Side-chain swaps in a nanobody against DinB

The target was damage-inducible protein DinB from Chitinophagaceae, or possibly one domain of it. The site lay across its helices and neighbouring loops, and the binder was a nanobody of 118 residues.

Target sequence: MKLAQSFATELEYEAAITVKFLERIPMDRFDWTPHEKSMSLGRLANHIGELAGWIPVTLNSDELDFDQFKYTRWDYRDNASLIEAFKASIQNAIQLLLETSNEAFMDLWTLRRGEHITFTLPKAAVIRNNCLNHLYHHRAQLSVYLRLLDIPVPGAYGPSADEKRAG

Starting binder sequence: EVQLVESGGGLVQPGRSLTLSCAASGFTISTYTMGWYRQAPGKQRELVAAIISQFTSYADSVKGRFTISRDNAKNSIYLQMNSLRPEDTALYYCAAYTIISGRRVYYWGQGTQVTVSS

All structures, and all gains, losses and ties in binding, were computed rather than measured. Each trial altered the incumbent, the best design so far, and its swaps were discarded unless stated otherwise. CDR1, CDR2 and CDR3 are the nanobody's binding loops.

Trial 1. T31H+S53G+F55I changed CDR1 Thr31, which touched target Asn92 and Gln95, and two CDR2 residues: Ser53, hydrogen-bonded to target Gly53, and Phe55, set in a hydrophobic patch of target Trp54, Val57, Leu64, Phe66, Phe69 and Tyr71. Here the swaps sharply lowered predicted binding. No reliable pose emerged, and no single swap could be blamed.

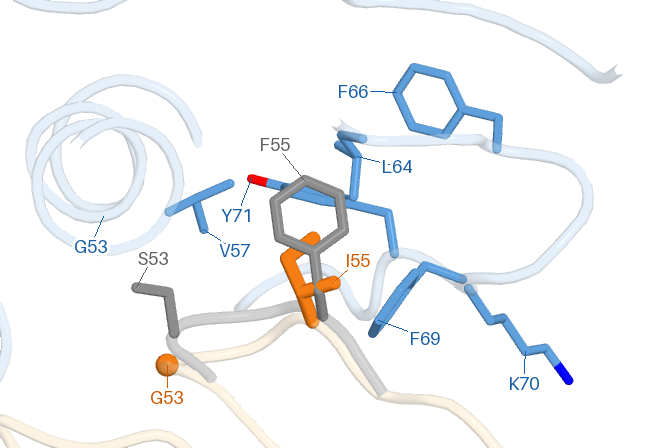
F55I+S53G is overlaid on the earlier pose, with old side chains gray, new ones orange and target residues, including Gly53, Val57 and Phe69, blue. These views use one predicted model apiece and draw its polar contacts as dashes; the text counts only contacts that most of the models share.

Trial 2. F55L+S57Q+T98L replaced binder Phe55 in the patch, CDR2 Ser57 at target Gln68 and Phe69, and CDR3 Thr98, which grazed target Leu96. Against the incumbent, the variant won on predicted affinity and was kept. Leu55 retained the patch except target Phe66, Gln57 lay against target Gln68 and Phe69, and Leu98 reached target Asn60. The credit could not be apportioned.

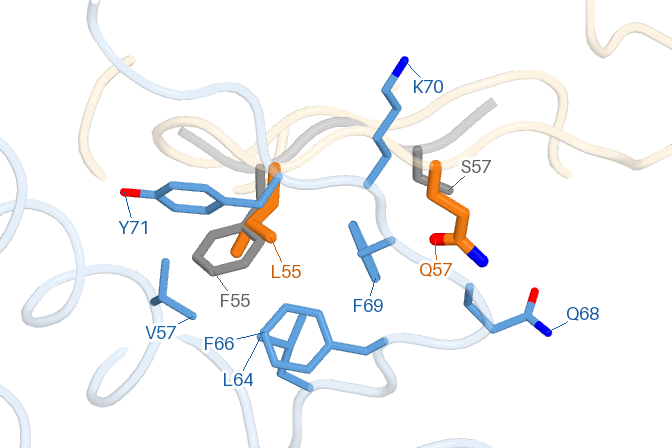
F55L+S57Q is shown with target Val57, Gln68, Phe69 and Tyr71.

Trial 3. T31L+L55K altered binder Thr31, then touching target Asn60 and Leu96, and Leu55 in the patch. In the model, the variant looked like a far worse binder than the incumbent. It could not be placed reliably, perhaps because burying lysine's charge is costly.

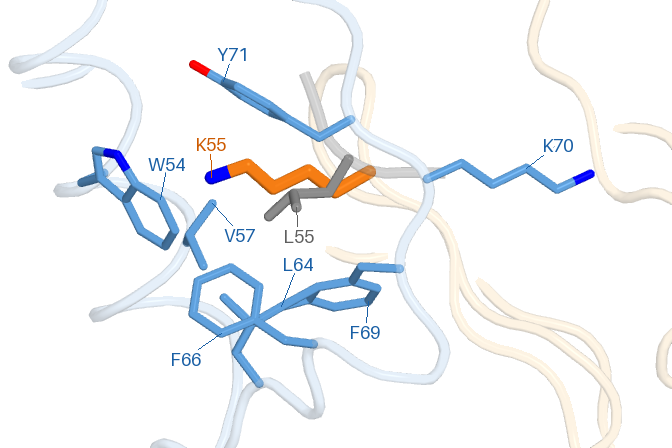
L55K is shown with target Trp54, Leu64 and Phe69.

Trial 4. S30G+L55W+Q57K changed CDR1 Ser30, hydrogen-bonded to target Asn92, along with binder Leu55 in the patch and Gln57 at its edge. These swaps yielded a binder predicted to be about equivalent to the incumbent. Trp55 traded target Trp54 and Val57 for Phe66 and Lys70, while Lys57 hydrogen-bonded to target Gln68. The patch apparently accommodated a large aromatic ring.

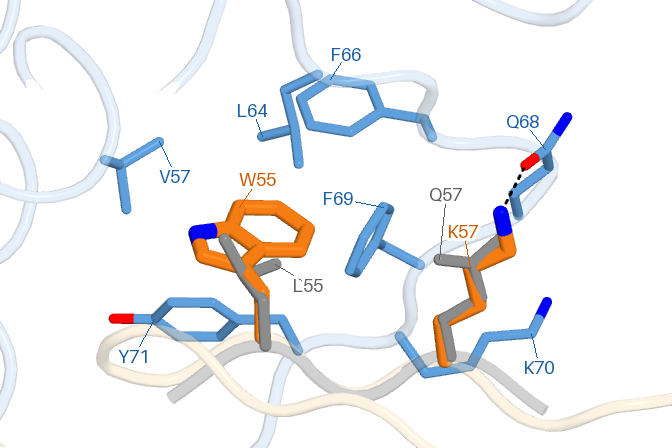
L55W+Q57K is shown with target Phe66, Gln68 and Lys70.

Trial 5. L55I exchanged binder Leu55, seated in the patch, for its isomer. Were it adopted, the target would be expected to be held far more weakly. No dependable pose was found. Isoleucine branches closer to the backbone than leucine, so shape probably mattered as well as hydrophobicity.

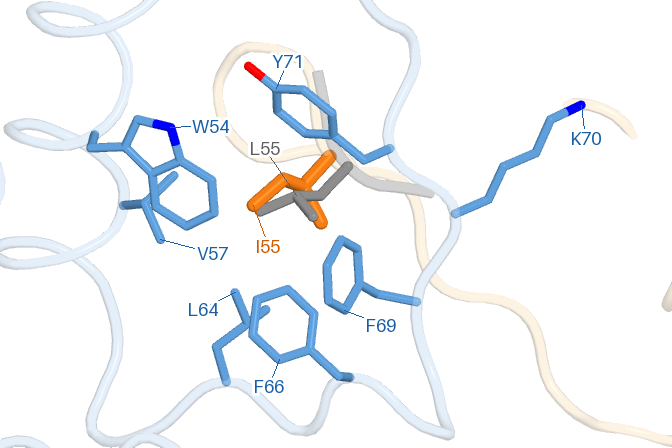
L55I is shown with target Val57, Leu64 and Tyr71.

Trial 6. I52Y+T56D+Y58H altered CDR2, where Ile52 rested on target Val57, Thr56 paired backbones with target Lys70, and Tyr58 brushed target Gln68. Predicted affinity decreased greatly relative to the incumbent. Without a trustworthy pose, the cause remained open.

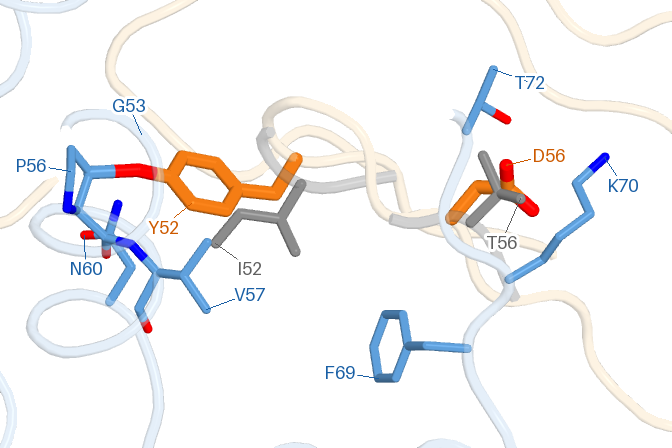
I52Y+T56D is shown with target Pro56, Val57 and Lys70.

Trial 7. L98R replaced binder Leu98, which lay against target Asn60. Here the swap raised predicted binding and was carried forward. Arg98 kept that contact and added a salt bridge to Glu99 on a target helix. Its long side chain, ending in a positive charge, probably helped by supplying both packing and charge pairing.

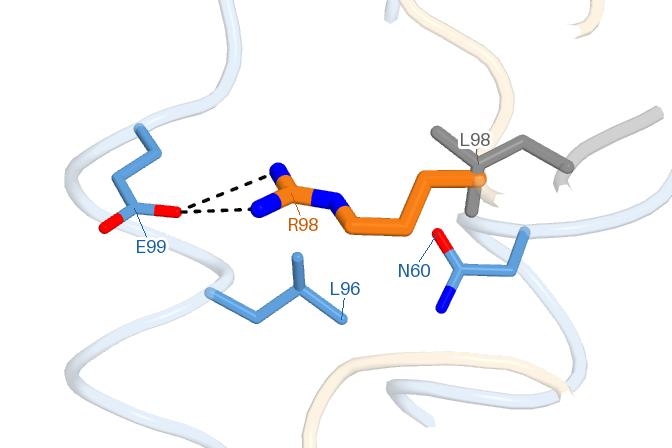
L98R is shown with target Asn60, Leu96 and Glu99.

Trial 8. T31I+I52Y+Q57L changed binder Thr31 (at target Asn60, Asn92 and Leu96), Ile52 (at target Pro56 and Val57) and Gln57 (at target Gln68 and Phe69). Against the incumbent, the variant lost on predicted affinity. Tyr52 gained hydrogen bonds to target Pro56 and Asn60, but those to target Asn92 and Gln68 disappeared, which may have outweighed the gain.

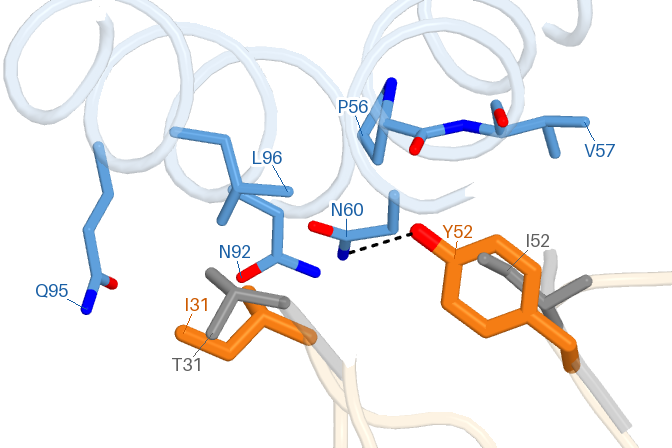
T31I+I52Y is shown with target Pro56, Asn60 and Asn92.

Trial 9. Y32H+R98Y+G102D replaced the binder's salt-bridging Arg98, plus Tyr32 and Gly102, which skimmed target Asn60 and Asp107, respectively. The modelled variant looked like a worse binder than the incumbent. Tyr98 hydrogen-bonded to target Glu99, plausibly a poor substitute for the charge pair.

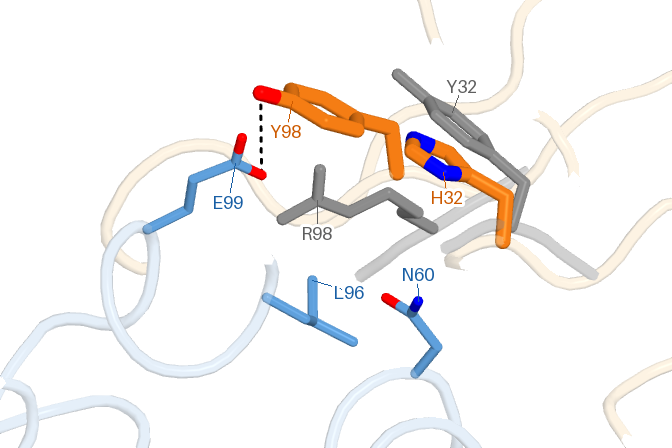
R98Y+Y32H is shown with target Asn60, Leu96 and Glu99.

Trial 10. Q54G+Q57S shortened CDR2 Gln54, which touched target Tyr71, Thr72 and Trp74, and binder Gln57, at target Gln68 and Phe69. The pair yielded a binder computed to be roughly equal to the incumbent. Gly54 preserved the backbone bond to target Thr72, and Ser57 bonded to the backbone of target Gln68, suggesting that neither glutamine side chain was essential.

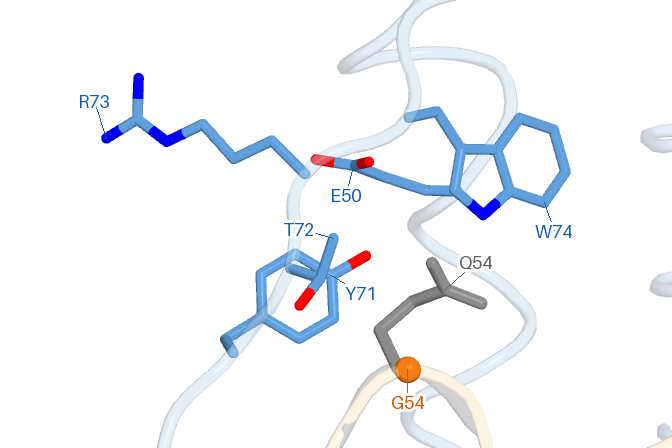
Q54G is shown with target Tyr71, Thr72 and Trp74.

Trial 11. Y97G+R98S+G102N altered CDR3, where Arg98 paired with target Glu99, while binder Tyr97 and Gly102 made only glancing contact. Were these swaps adopted, the predicted hold on the target would be far weaker. Ser98 bonded to the backbone of target Asn60, but the salt bridge was gone. Binder Gly97 may also have loosened the loop.

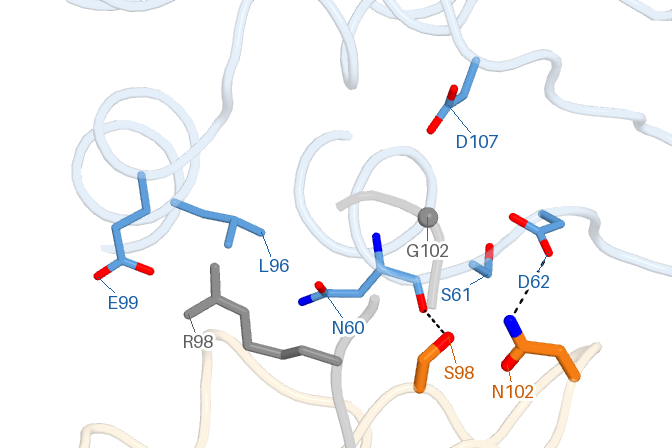
R98S+G102N is shown with target Asn60, Asp62 and Glu99.

Trial 12. S53I+T56V replaced binder Ser53 and Thr56, bonded to the target backbone at Gly53 and Lys70, respectively. Computed affinity decreased steeply from the incumbent's. Val56 kept its backbone bond, whereas Ile53 spread onto target Pro56 and Val57 and lost serine's hydrogen bond, a possible source of the penalty.

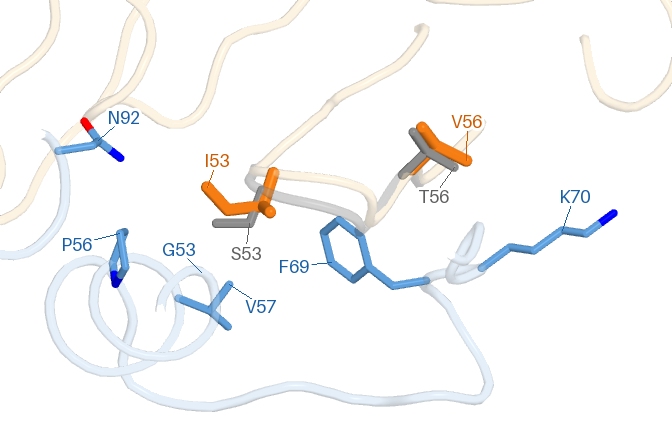
S53I+T56V is shown with target Gly53, Pro56 and Lys70.

Trial 13. L55G+I99L changed binder Leu55 in the patch and CDR3 Ile99, which lay along target Asn60, Ser61 and Asp62. Here the swaps greatly lowered predicted binding. Gly55 hardly reached the target, and Leu99 retained only target Asn60. Lost packing at either position could have been responsible.

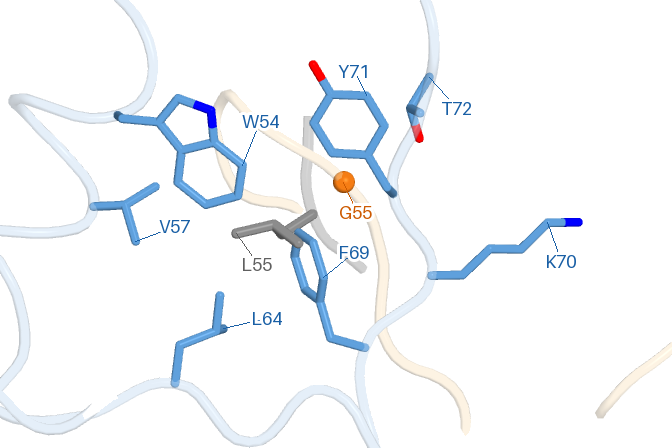
L55G is shown with target Val57, Phe69 and Tyr71.

Trial 14. S30G+Y97T replaced binder Ser30, hydrogen-bonded to target Asn92, and Tyr97, which grazed target Asn60. Against the incumbent, the variant won on predicted affinity and took its place. Neither new residue made firm contact, but binder Thr31 settled against target Asn92, and binder Arg104 bonded to the backbone of target Asn60. The benefit was probably indirect and could not be assigned to either swap.

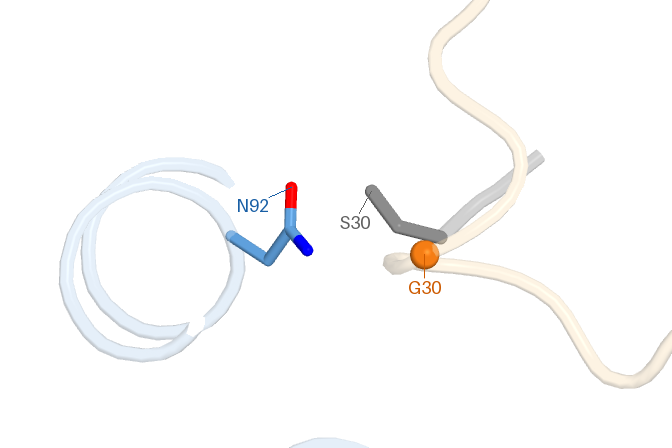
S30G is shown with target Asn92.

Trial 15. L55D replaced binder Leu55, then touching target Val57, Leu64, Phe69 and Tyr71. By prediction, the variant looked like a much worse binder than the incumbent. No credible pose remained, probably because a short, charged side chain sheds water at great cost among hydrophobic neighbours.

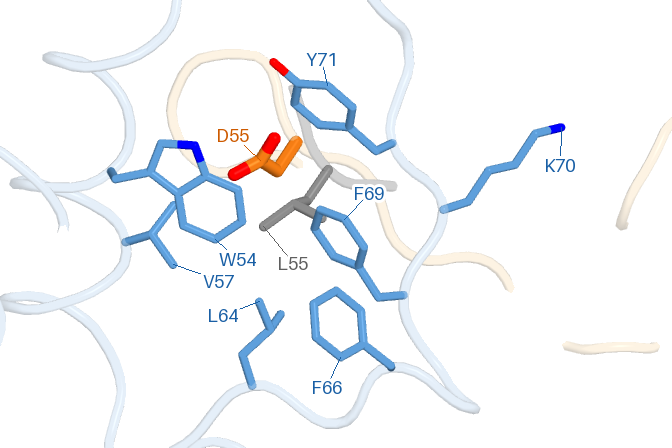
L55D is shown with target Val57, Leu64, Phe69 and Tyr71.

Trial 16. T31S+R98L changed binder Thr31, at target Asn60, Asn92 and Gln95, and binder Arg98, at target Asn60 and Glu99. The swaps yielded a binder predicted to be looser. Ser31 still reached target Asn60 and Asn92, but Leu98 made no lasting contact. A new hydrogen bond from binder Tyr32 to target Glu99 apparently did not make up for the salt bridge.

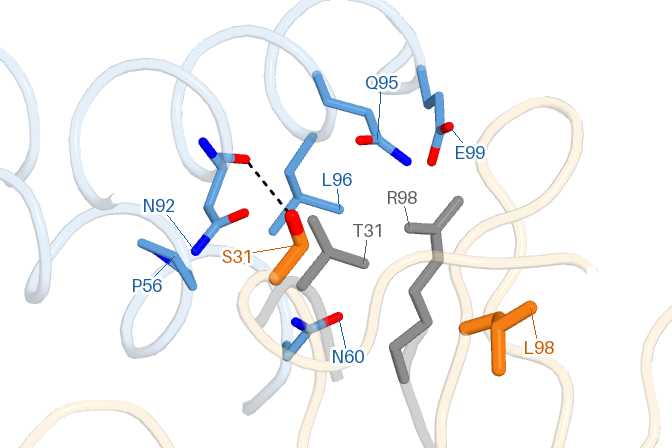
T31S+R98L is shown with target Asn60, Asn92 and Glu99.

Trial 17. S53M enlarged binder Ser53, which sat against target Gly53 and bonded to its backbone. Were it adopted, the target would be expected to be held more weakly. Met53 reached target Pro56 and Val57 but lacked the hydrogen bond, and binder Ile52 lost target Pro56 and Asn60. A small hydroxyl side chain seemed to suit this close approach to the helix.

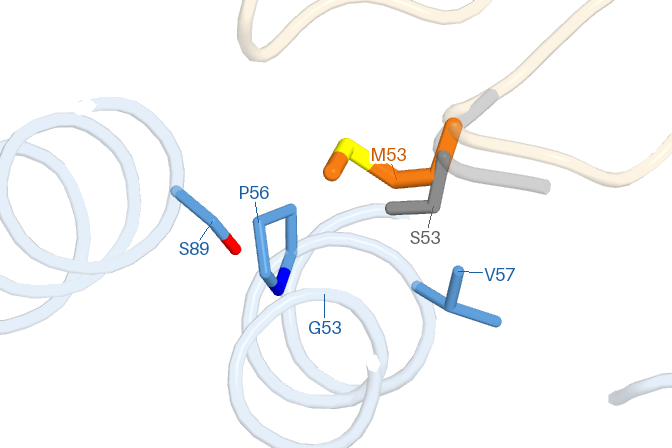
S53M is shown with target Gly53, Pro56 and Val57.

Trial 18. Q57S shortened binder Gln57, which rested on target Gln68 and Phe69. Predicted affinity was maintained at about the incumbent's level. Ser57 kept target Phe69 and bonded to the backbone of target Gln68, apparently an even exchange.

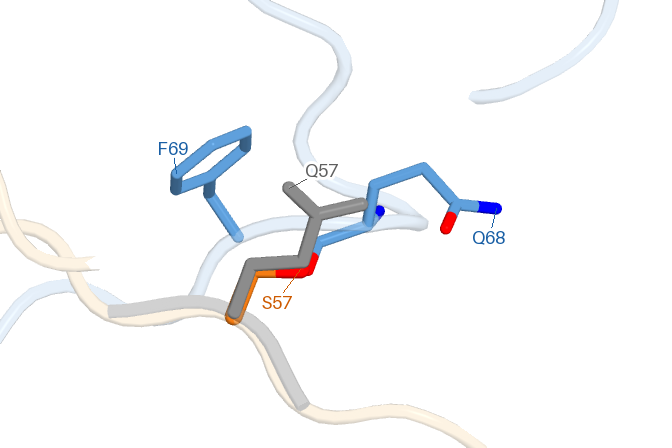
Q57S is shown with target Gln68 and Phe69.

The best design was the trial 14 variant. It differed from the start by S30G+F55L+S57Q+Y97T+T98R and was predicted to bind far better, with a confidently modelled interface.

Final binder sequence: EVQLVESGGGLVQPGRSLTLSCAASGFTIGTYTMGWYRQAPGKQRELVAAIISQLTQYADSVKGRFTISRDNAKNSIYLQMNSLRPEDTALYYCAATRIISGRRVYYWGQGTQVTVSS

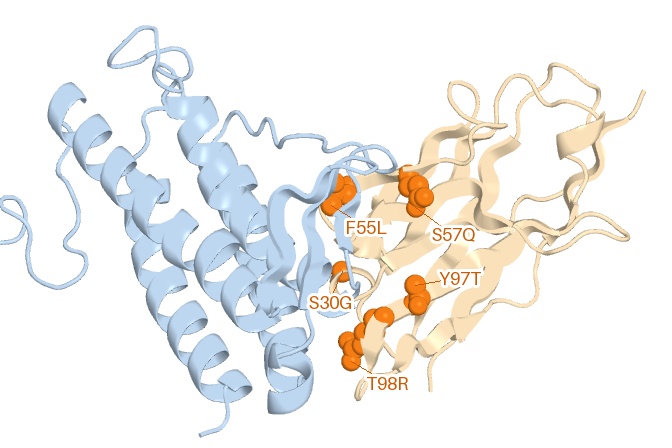
The final complex is shown with the target pale blue, the binder pale orange and side chains that differ from the start as orange spheres.

The predictions favored a binder anchored through CDR2 and CDR3: leucine at position 55 in the hydrophobic patch, serine at 53 against the target helix, and arginine at 98 paired with target Glu99. Binder Thr31, Ile52 and Ile99 added packing, and Gly30 with Thr97 helped as a pair. Binder positions 54 and 56 bonded to the target loop through their backbones, while 57 accepted glutamine or serine.

Aromatic rings appeared tolerable at binder position 55, but the predictions argued against isoleucine or aspartate there and methionine at 53. Lysine or glycine at 55, glycine or isoleucine at 53, tyrosine at 52 and replacement of Arg98 were also disfavored, though less certainly, since each came with other swaps.